The target was a MazF family transcriptional regulator from Pseudonocardiales.

Target sequence: MSTPAGRVQYGQVWVSRDEVMGPMNYLVVSSDAYNDAFGDRRIIAVEVDSRAVYEGTYREPIIDAGTAMLDRIVWVARSALQEQVAELHPHRHAAVAEQLRELIGN

Starting antibody Fv, with VH and VL each numbered sequentially: VH: QVQLVQSGAEVKKPGSSVKVSCKASGGSGTIFRISWVRQAPGQGLEYLGYIGLKNGYTNYNEKFKGRVTITADKSTSTAYMELSSLRSEDTAVYYCARLGNGGGSGEPSKGVWGQGTMVTVSS VL: DVVMTQSPLSLPVTLGQPASISCRSSQSLVNYNGDIFLNWFQQRPGQSPRRLIYKASNRASGVPDRFSGSGSGTDFTLKISRVEAEDVGVYYCMQELRWPPTFGQGTKLEIK

The two are predicted to dock like this:
Amino acid sequence: MSTPAGRVQYGQVWVSRDEVMGPMNYLVVSSDAYNDAFGDRRIIAVEVDSRAVYEGTYREPIIDAGTAMLDRIVWVARSALQEQVAELHPHRHAAVAEQLRELIGN
Amino acid sequence: QVQLVQSGAEVKKPGSSVKVSCKASGGSGTIFRISWVRQAPGQGLEYLGYIGLKNGYTNYNEKFKGRVTITADKSTSTAYMELSSLRSEDTAVYYCARLGNGGGSGEPSKGVWGQGTMVTVSS
Amino acid sequence: DVVMTQSPLSLPVTLGQPASISCRSSQSLVNYNGDIFLNWFQQRPGQSPRRLIYKASNRASGVPDRFSGSGSGTDFTLKISRVEAEDVGVYYCMQELRWPPTFGQGTKLEIK
Repeated sequence: MSTPAGRVQYGQVWVSRDEVMGPMNYLVVSSDAYNDAFGDRRIIAVEVDSRAVYEGTYREPIIDAGTAMLDRIVWVARSALQEQVAELHPHRHAAVAEQLRELIGN
Repeated sequence: QVQLVQSGAEVKKPGSSVKVSCKASGGSGTIFRISWVRQAPGQGLEYLGYIGLKNGYTNYNEKFKGRVTITADKSTSTAYMELSSLRSEDTAVYYCARLGNGGGSGEPSKGVWGQGTMVTVSS
Repeated sequence: DVVMTQSPLSLPVTLGQPASISCRSSQSLVNYNGDIFLNWFQQRPGQSPRRLIYKASNRASGVPDRFSGSGSGTDFTLKISRVEAEDVGVYYCMQELRWPPTFGQGTKLEIK
């Protein structure tokens, strides 16, 4: 078995697998600059609700991954992210980034 | 629409190996994972393992660990499954499939199966 | 491994009548987050399988609304409200919560 050691990028959905809890999806929201500088150790992400694909306030639908919950911002160790399983559509990159900026600070 | 096209049928002797290819073509969607499943004649389905196409991550059913190897060639959009130390009970149709992206994700709207590759193991 | 048990294994049905297939798992297929990791596949004679239902109750794209899935925990059901000739084939449930994914034995649906 081989696992590539590549960097993650903004907008990618990665799975973290836990033997007890099963798979958990994360949307990478740290910038490519941050990921290049610090992404070998830690990533800033939001949790993805894998139960359904829907739209709402701070809820971003991602086909085949679920709904990114933009207000559930987490720190994730890079080693916990095993496999890219989906991506945020590129036309949504700016809108999602703007919503995240609105959540942080005043 | 994405299609998965597999290599042709194979007849093999016990103790040898087989390598089945699965080429993805067409369609507008990105394929993140290719799974391998087999079906012995008149029997049900059995999961072998998968490969994540973006980063090469593999996972294998422990029943086949040590005998199955799954690889991919990004330049040709082709995944491969190799099964070694073949036995008569390995006679089956081998499928590649896009079953979902893993992680318990939403609708697998672009699920697709290859046409299957018959592998016959006989003396 | 999680054992998936289907019943019945053979299901003769009169055209236009309903059909019901049960699938039971040896462990819960619901994770801590409430996601249900149960799928249904159909394999018509001589064809590759295709997905009918994901997450126990959601129809895959292009699947007629006469197919429905229900259940949670360890007990799941696939229903066909009115069986048509094209529905002949073998139906499989599959779990993917625990590694490795496992399938039920299959239920062969036939027109009598």

All structures and binding effects described here were predicted, not measured.

## Variant 1: VH F32V and G103M

With VH F32V and G103M together, predicted affinity fell. VH F32 had lain across target strand residues Q84 to E87, while the VH G103 backbone hydrogen-bonded to target N25. The variant could not be placed reliably. Valine may have covered too little of the strand, or methionine may have crowded the interface.

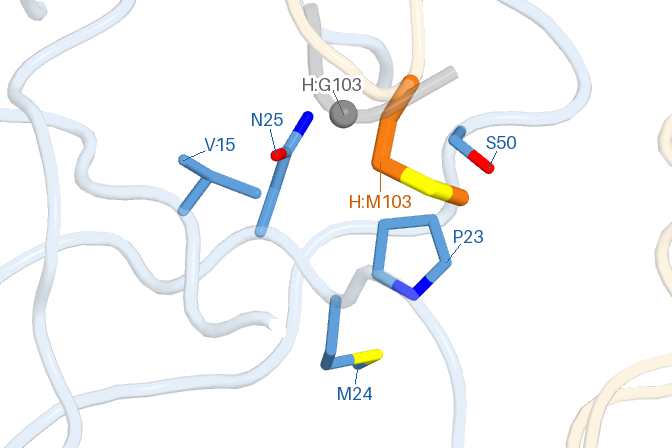
VH G103M near target P23, M24 and N25, with the old side chain gray, the new one orange and target residues blue. Throughout, dashed lines are the polar contacts of just the one model drawn; the text follows the consensus of the predictions, so the two can differ.

## Variant 2: VH G56D

VH G56D ranked higher than the start and became the best design so far. This CDR-H2 glycine had only grazed target P4, and aspartate made no lasting contact. Hydrogen bonds appeared elsewhere, from VH N55 to the target Q84 backbone and from the VL L97 backbone to target R17. VH R33 also lost its unfavorable closeness to target R17, although VH S109 lost a hydrogen bond to target D64. The benefit was probably indirect.

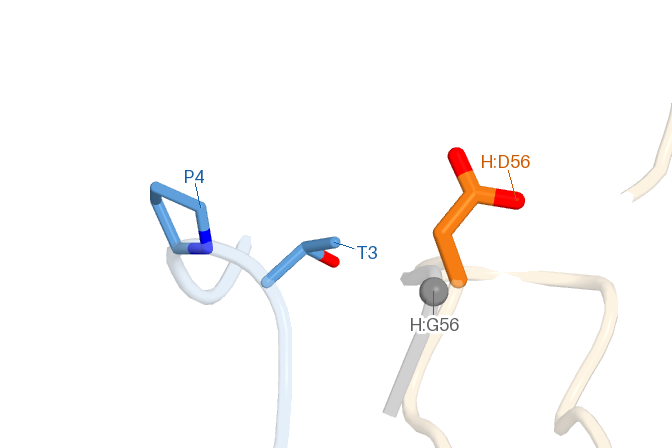
VH G56D beside target T3 and P4.

## Variant 3: VH D56S and R98K

Computed binding went down with VH D56S and R98K, and neither was kept. Serine, like aspartate, had no stable partner. VH R98 had formed a salt bridge with target D64, which the shorter lysine scarcely reached. Keeping the charge without arginine's reach may have been insufficient, though the mutations were not separated.

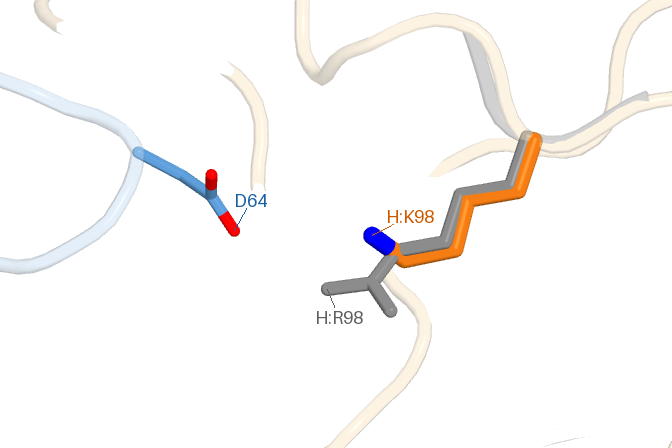
VH R98K and target D64.

## Variant 4: VH G104S and P108L

The CDR-H3 pair VH G104S and P108L was predicted to be tolerated, with no clear gain. Both original residues had only brushed the target. Serine now rested against target A65 and leucine against target D64, but this added contact brought no evident benefit, and the pair was not carried forward.

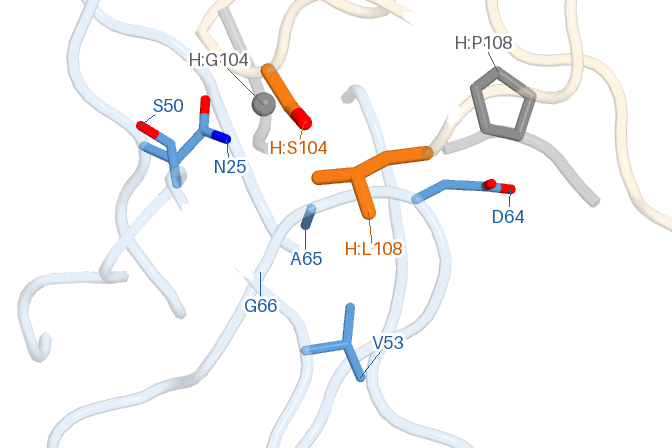
VH G104S and P108L near target S50, D64 and A65.

## Variant 5: VH R33Y and P108H

Combining VH R33Y with P108H was expected to reduce affinity sharply. No dependable model of the complex emerged. Tyrosine could not reproduce the salt bridge from VH R33 to target E83, whereas VH P108 had little contact to lose and had accepted leucine. The lost charge was the likelier cause, but histidine may have contributed.

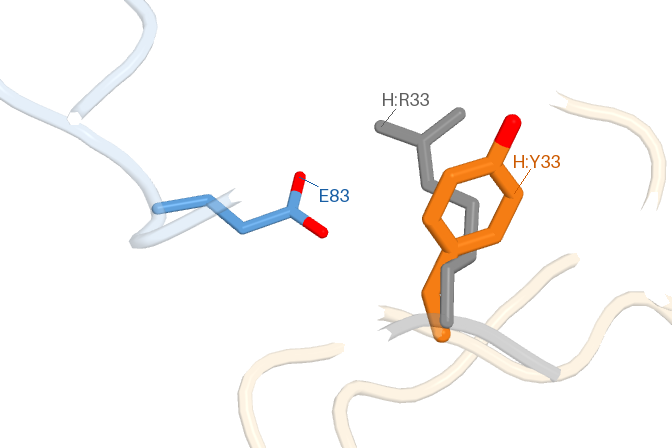
VH R33Y beside target E83, with the variant laid onto the earlier design's pose.

## Variant 6: VH R33N and VL Y32L

The variant carrying VH R33N and VL Y32L ranked far lower than the best design so far, and its placement was uncertain. It removed both the arginine that paired with target E83 and the ring that lay against target M21 and M24. A second large drop without VH R33 pointed toward the salt bridge, although neither variant isolated it.

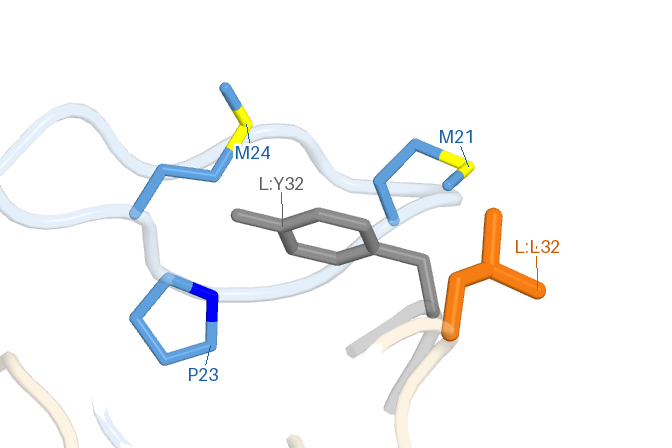
VL Y32L near target M21, P23 and M24, with the variant laid onto the earlier design's pose.

## Variant 7: VH K54Q and VL E96D

Predicted affinity held steady with VH K54Q and VL E96D, which were not retained. Glutamine leaned on target Q84 as lysine had, suggesting that this contact needed no positive charge. Shortening VL E96 removed only a marginal contact with target R17.

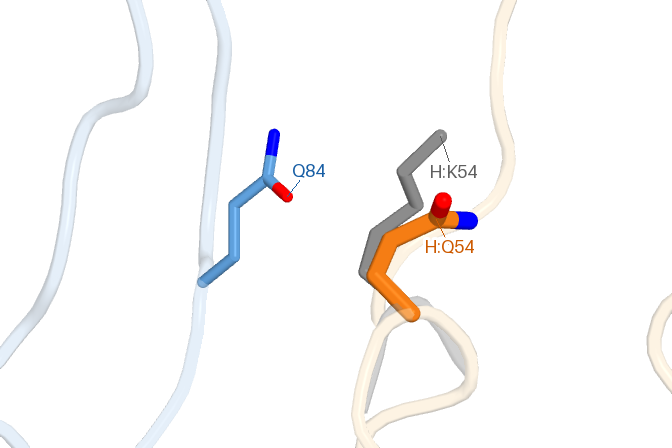
VH K54Q beside target Q84.

## Variant 8: VL L97F

VL L97F ranked about level with the best design so far, which stayed unchanged. In CDR-L3, leucine's backbone hydrogen bond to target R17 gave way to phenylalanine packing against target G22 and P23. VL N31 gained a hydrogen bond to the target backbone while VH N55 and VL R98 lost such bonds, so gains and losses may have cancelled.

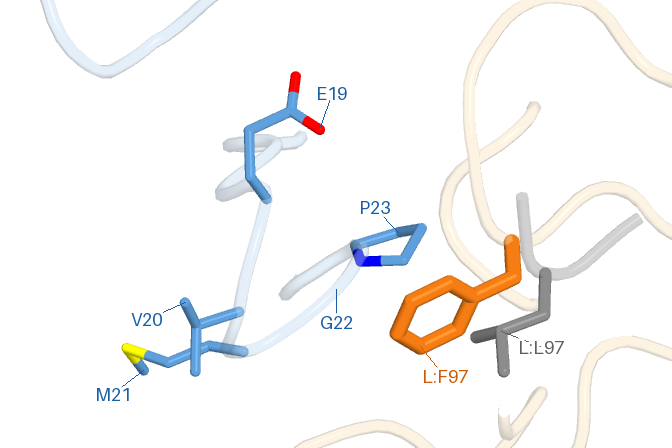
VL L97F along target residues E19 to P23.

## Variant 9: VH T58D

VH T58D was predicted to be damaging. Threonine had skimmed target M1 and S2, and aspartate added a hydrogen bond to S2 through its backbone. VH S109 also regained its bond to target D64. These contacts did not explain the decline.

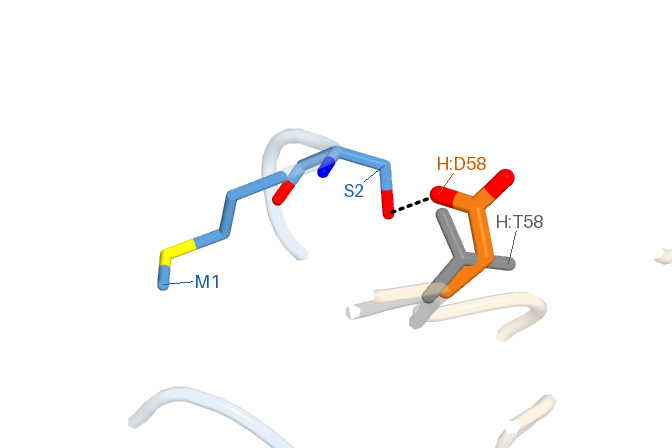
VH T58D near target M1 and S2.

## Variant 10: VL Y32G

Predicted affinity rose with VL Y32G, which joined VH G56D in the best design so far. The CDR-L1 tyrosine's packing against target M21 and M24 was replaced by a backbone-to-backbone hydrogen bond with M21, and VH S109 bonded to target D64 again. Glycine's small size and flexibility plausibly let the two loops approach more closely.

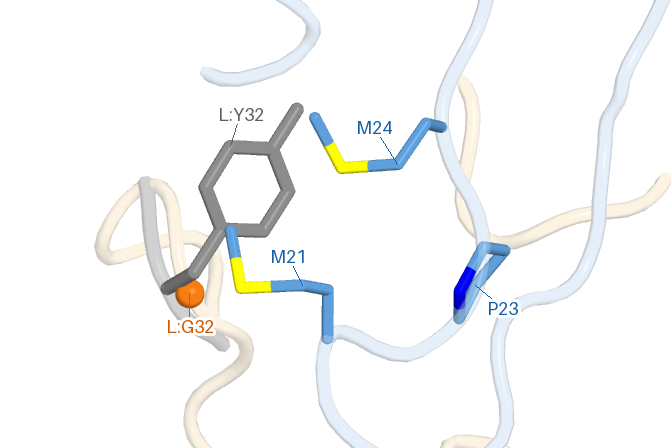
VL Y32G beside target M21, P23 and M24.

## Variant 11: VH G52Y and G104R

Computed binding went down steeply with VH G52Y and G104R, and no reliable binding arrangement was found. VH G52 had sat just within reach of target E83, and VH G104 of target P23 and S50. Either site may have lacked room for a large side chain, even though the small serine had fitted at VH 104.

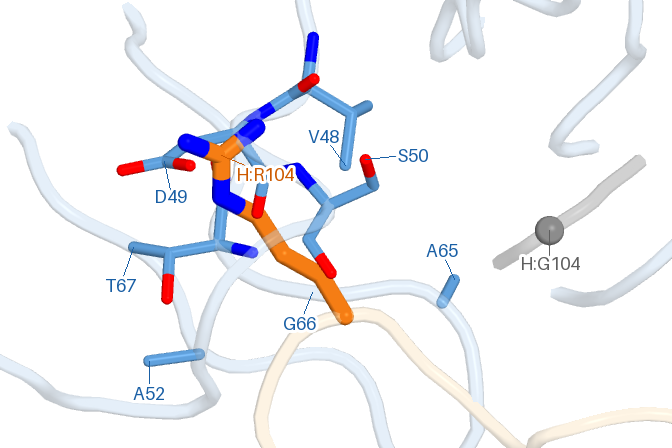
VH G104R near target D49, S50 and A65, with the variant laid onto the earlier design's pose.

## Variant 12: VH G103L

VH G103L ranked lower than the best design so far. Where glycine had made only light contact, leucine pressed against target P23, M24, N25 and S50. However, VH S105 and S109 lost their hydrogen bonds to target D64, and VH S105 left target A65. The added bulk probably displaced CDR-H3, a reading consistent with the earlier methionine variant.

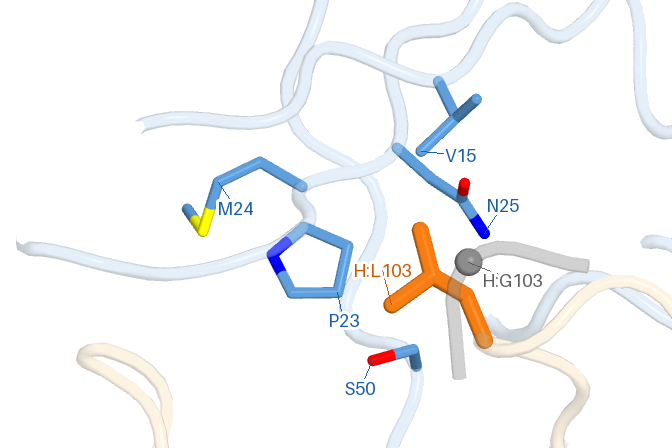
VH G103L near target P23, M24, N25 and S50, with the old binder laid onto the new pose.

## Variant 13: VH N101F

The mutation VH N101F was expected to reduce affinity. Asparagine had touched target D64 and V85 and hydrogen-bonded to the V85 backbone. Phenylalanine extended the packing to target N25 and A65 but could not make that bond. Broader contact apparently did not compensate for losing a well-placed polar group.

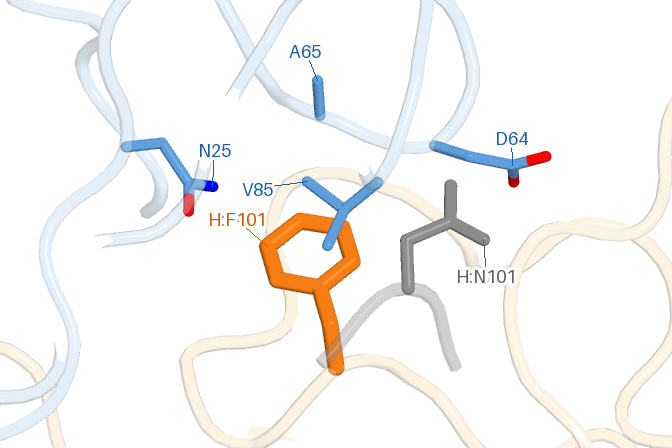
VH N101F among target N25, D64, A65 and V85, with the old binder laid onto the new pose.

## Variant 14: VH N59D

With VH N59D, predicted affinity fell. Asparagine had no consistent target contact, while aspartate came just within reach of target M1 and R17, and VH Y50 gained a hydrogen bond to R17. Nothing in these contacts accounted for the loss.

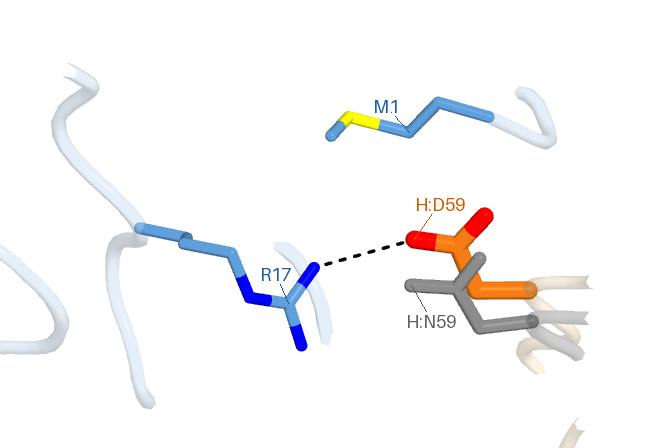
VH N59D near target M1 and R17.

## Variant 15: VH N55W

VH N55W was predicted to be severely damaging. Asparagine had nestled against target W14 and hydrogen-bonded to the target Q82 backbone. The variant yielded no trustworthy complex, but tryptophan was probably too large to preserve that compact arrangement.

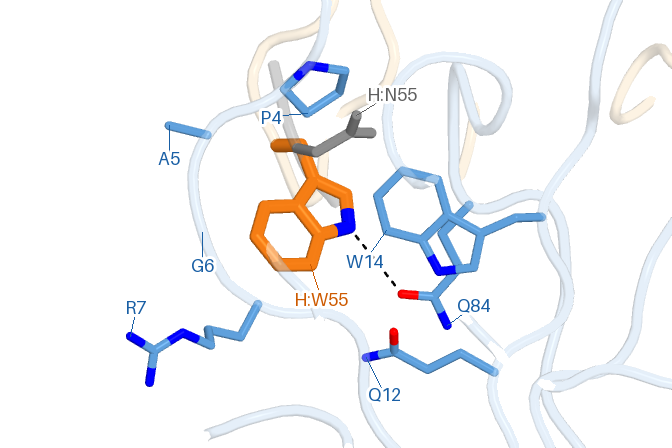
VH N55W near target P4, W14 and Q84.

## Variant 16: VL L97F and W99L

Computed binding went up with VL L97F and W99L, and both were kept. VL F97 packed against target G22 and P23, this time retaining the backbone hydrogen bond to target R17. VL L99 also lay against R17, where tryptophan had made no stable contact. VH G102 gained a backbone bond to target R17, although VH N55 and S105 lost hydrogen bonds. Since VL L97F alone had been neutral in an earlier background, the smaller residue at VL 99 may have helped CDR-L3 settle, but it was never tested alone.

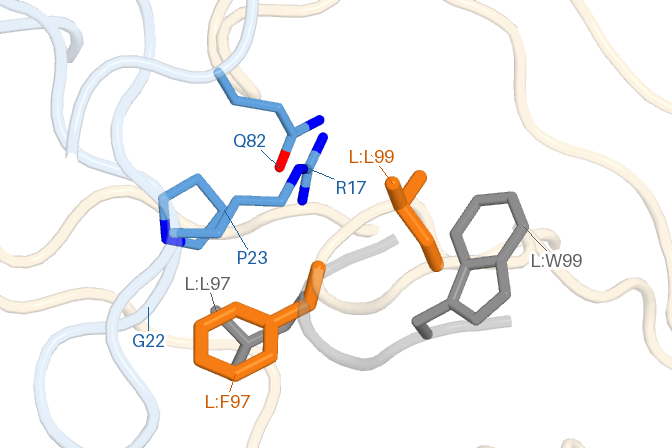
VL L97F and W99L near target R17, G22 and P23.

## The resulting design and the target's preferences

The best design overall carried VH G56D with VL Y32G, L97F and W99L. It ranked far higher than the start, and its interface was predicted with moderate confidence.

Final sequence: VH: QVQLVQSGAEVKKPGSSVKVSCKASGGSGTIFRISWVRQAPGQGLEYLGYIGLKNDYTNYNEKFKGRVTITADKSTSTAYMELSSLRSEDTAVYYCARLGNGGGSGEPSKGVWGQGTMVTVSS VL: DVVMTQSPLSLPVTLGQPASISCRSSQSLVNGNGDIFLNWFQQRPGQSPRRLIYKASNRASGVPDRFSGSGSGTDFTLKISRVEAEDVGVYYCMQEFRLPPTFGQGTKLEIK

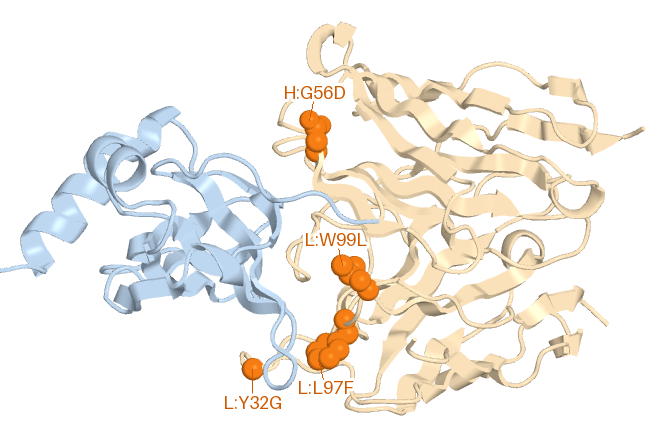
The whole final complex, with the target pale blue, the binder pale orange and side chains that differ from the start as orange spheres.

On the target strand from Q82 to E87, the predictions favored keeping an arginine at VH 33 to pair with target E83 and an aromatic ring at VH 32, though both were changed only alongside other mutations. VH Y50 and Y57 also contacted this strand but went untested. Near target D64, they favored the hydrogen-bonding asparagine at VH 101 and, less certainly, arginine at VH 98, whose salt bridge was absent from the final model.

Along target R17 to M24, the predictions favored close backbone contact through glycine at VL 32, together with phenylalanine at VL 97 paired with leucine at VL 99. Aspartate was preferred at VH 56 but disfavored at VH 58 and 59, so added negative charge was no general remedy. The substitutions to avoid were chiefly bulky ones, at VH 55, 101 and 103 and at VH 52 and 104 together, where the models favored small side chains that left room for backbone hydrogen bonds.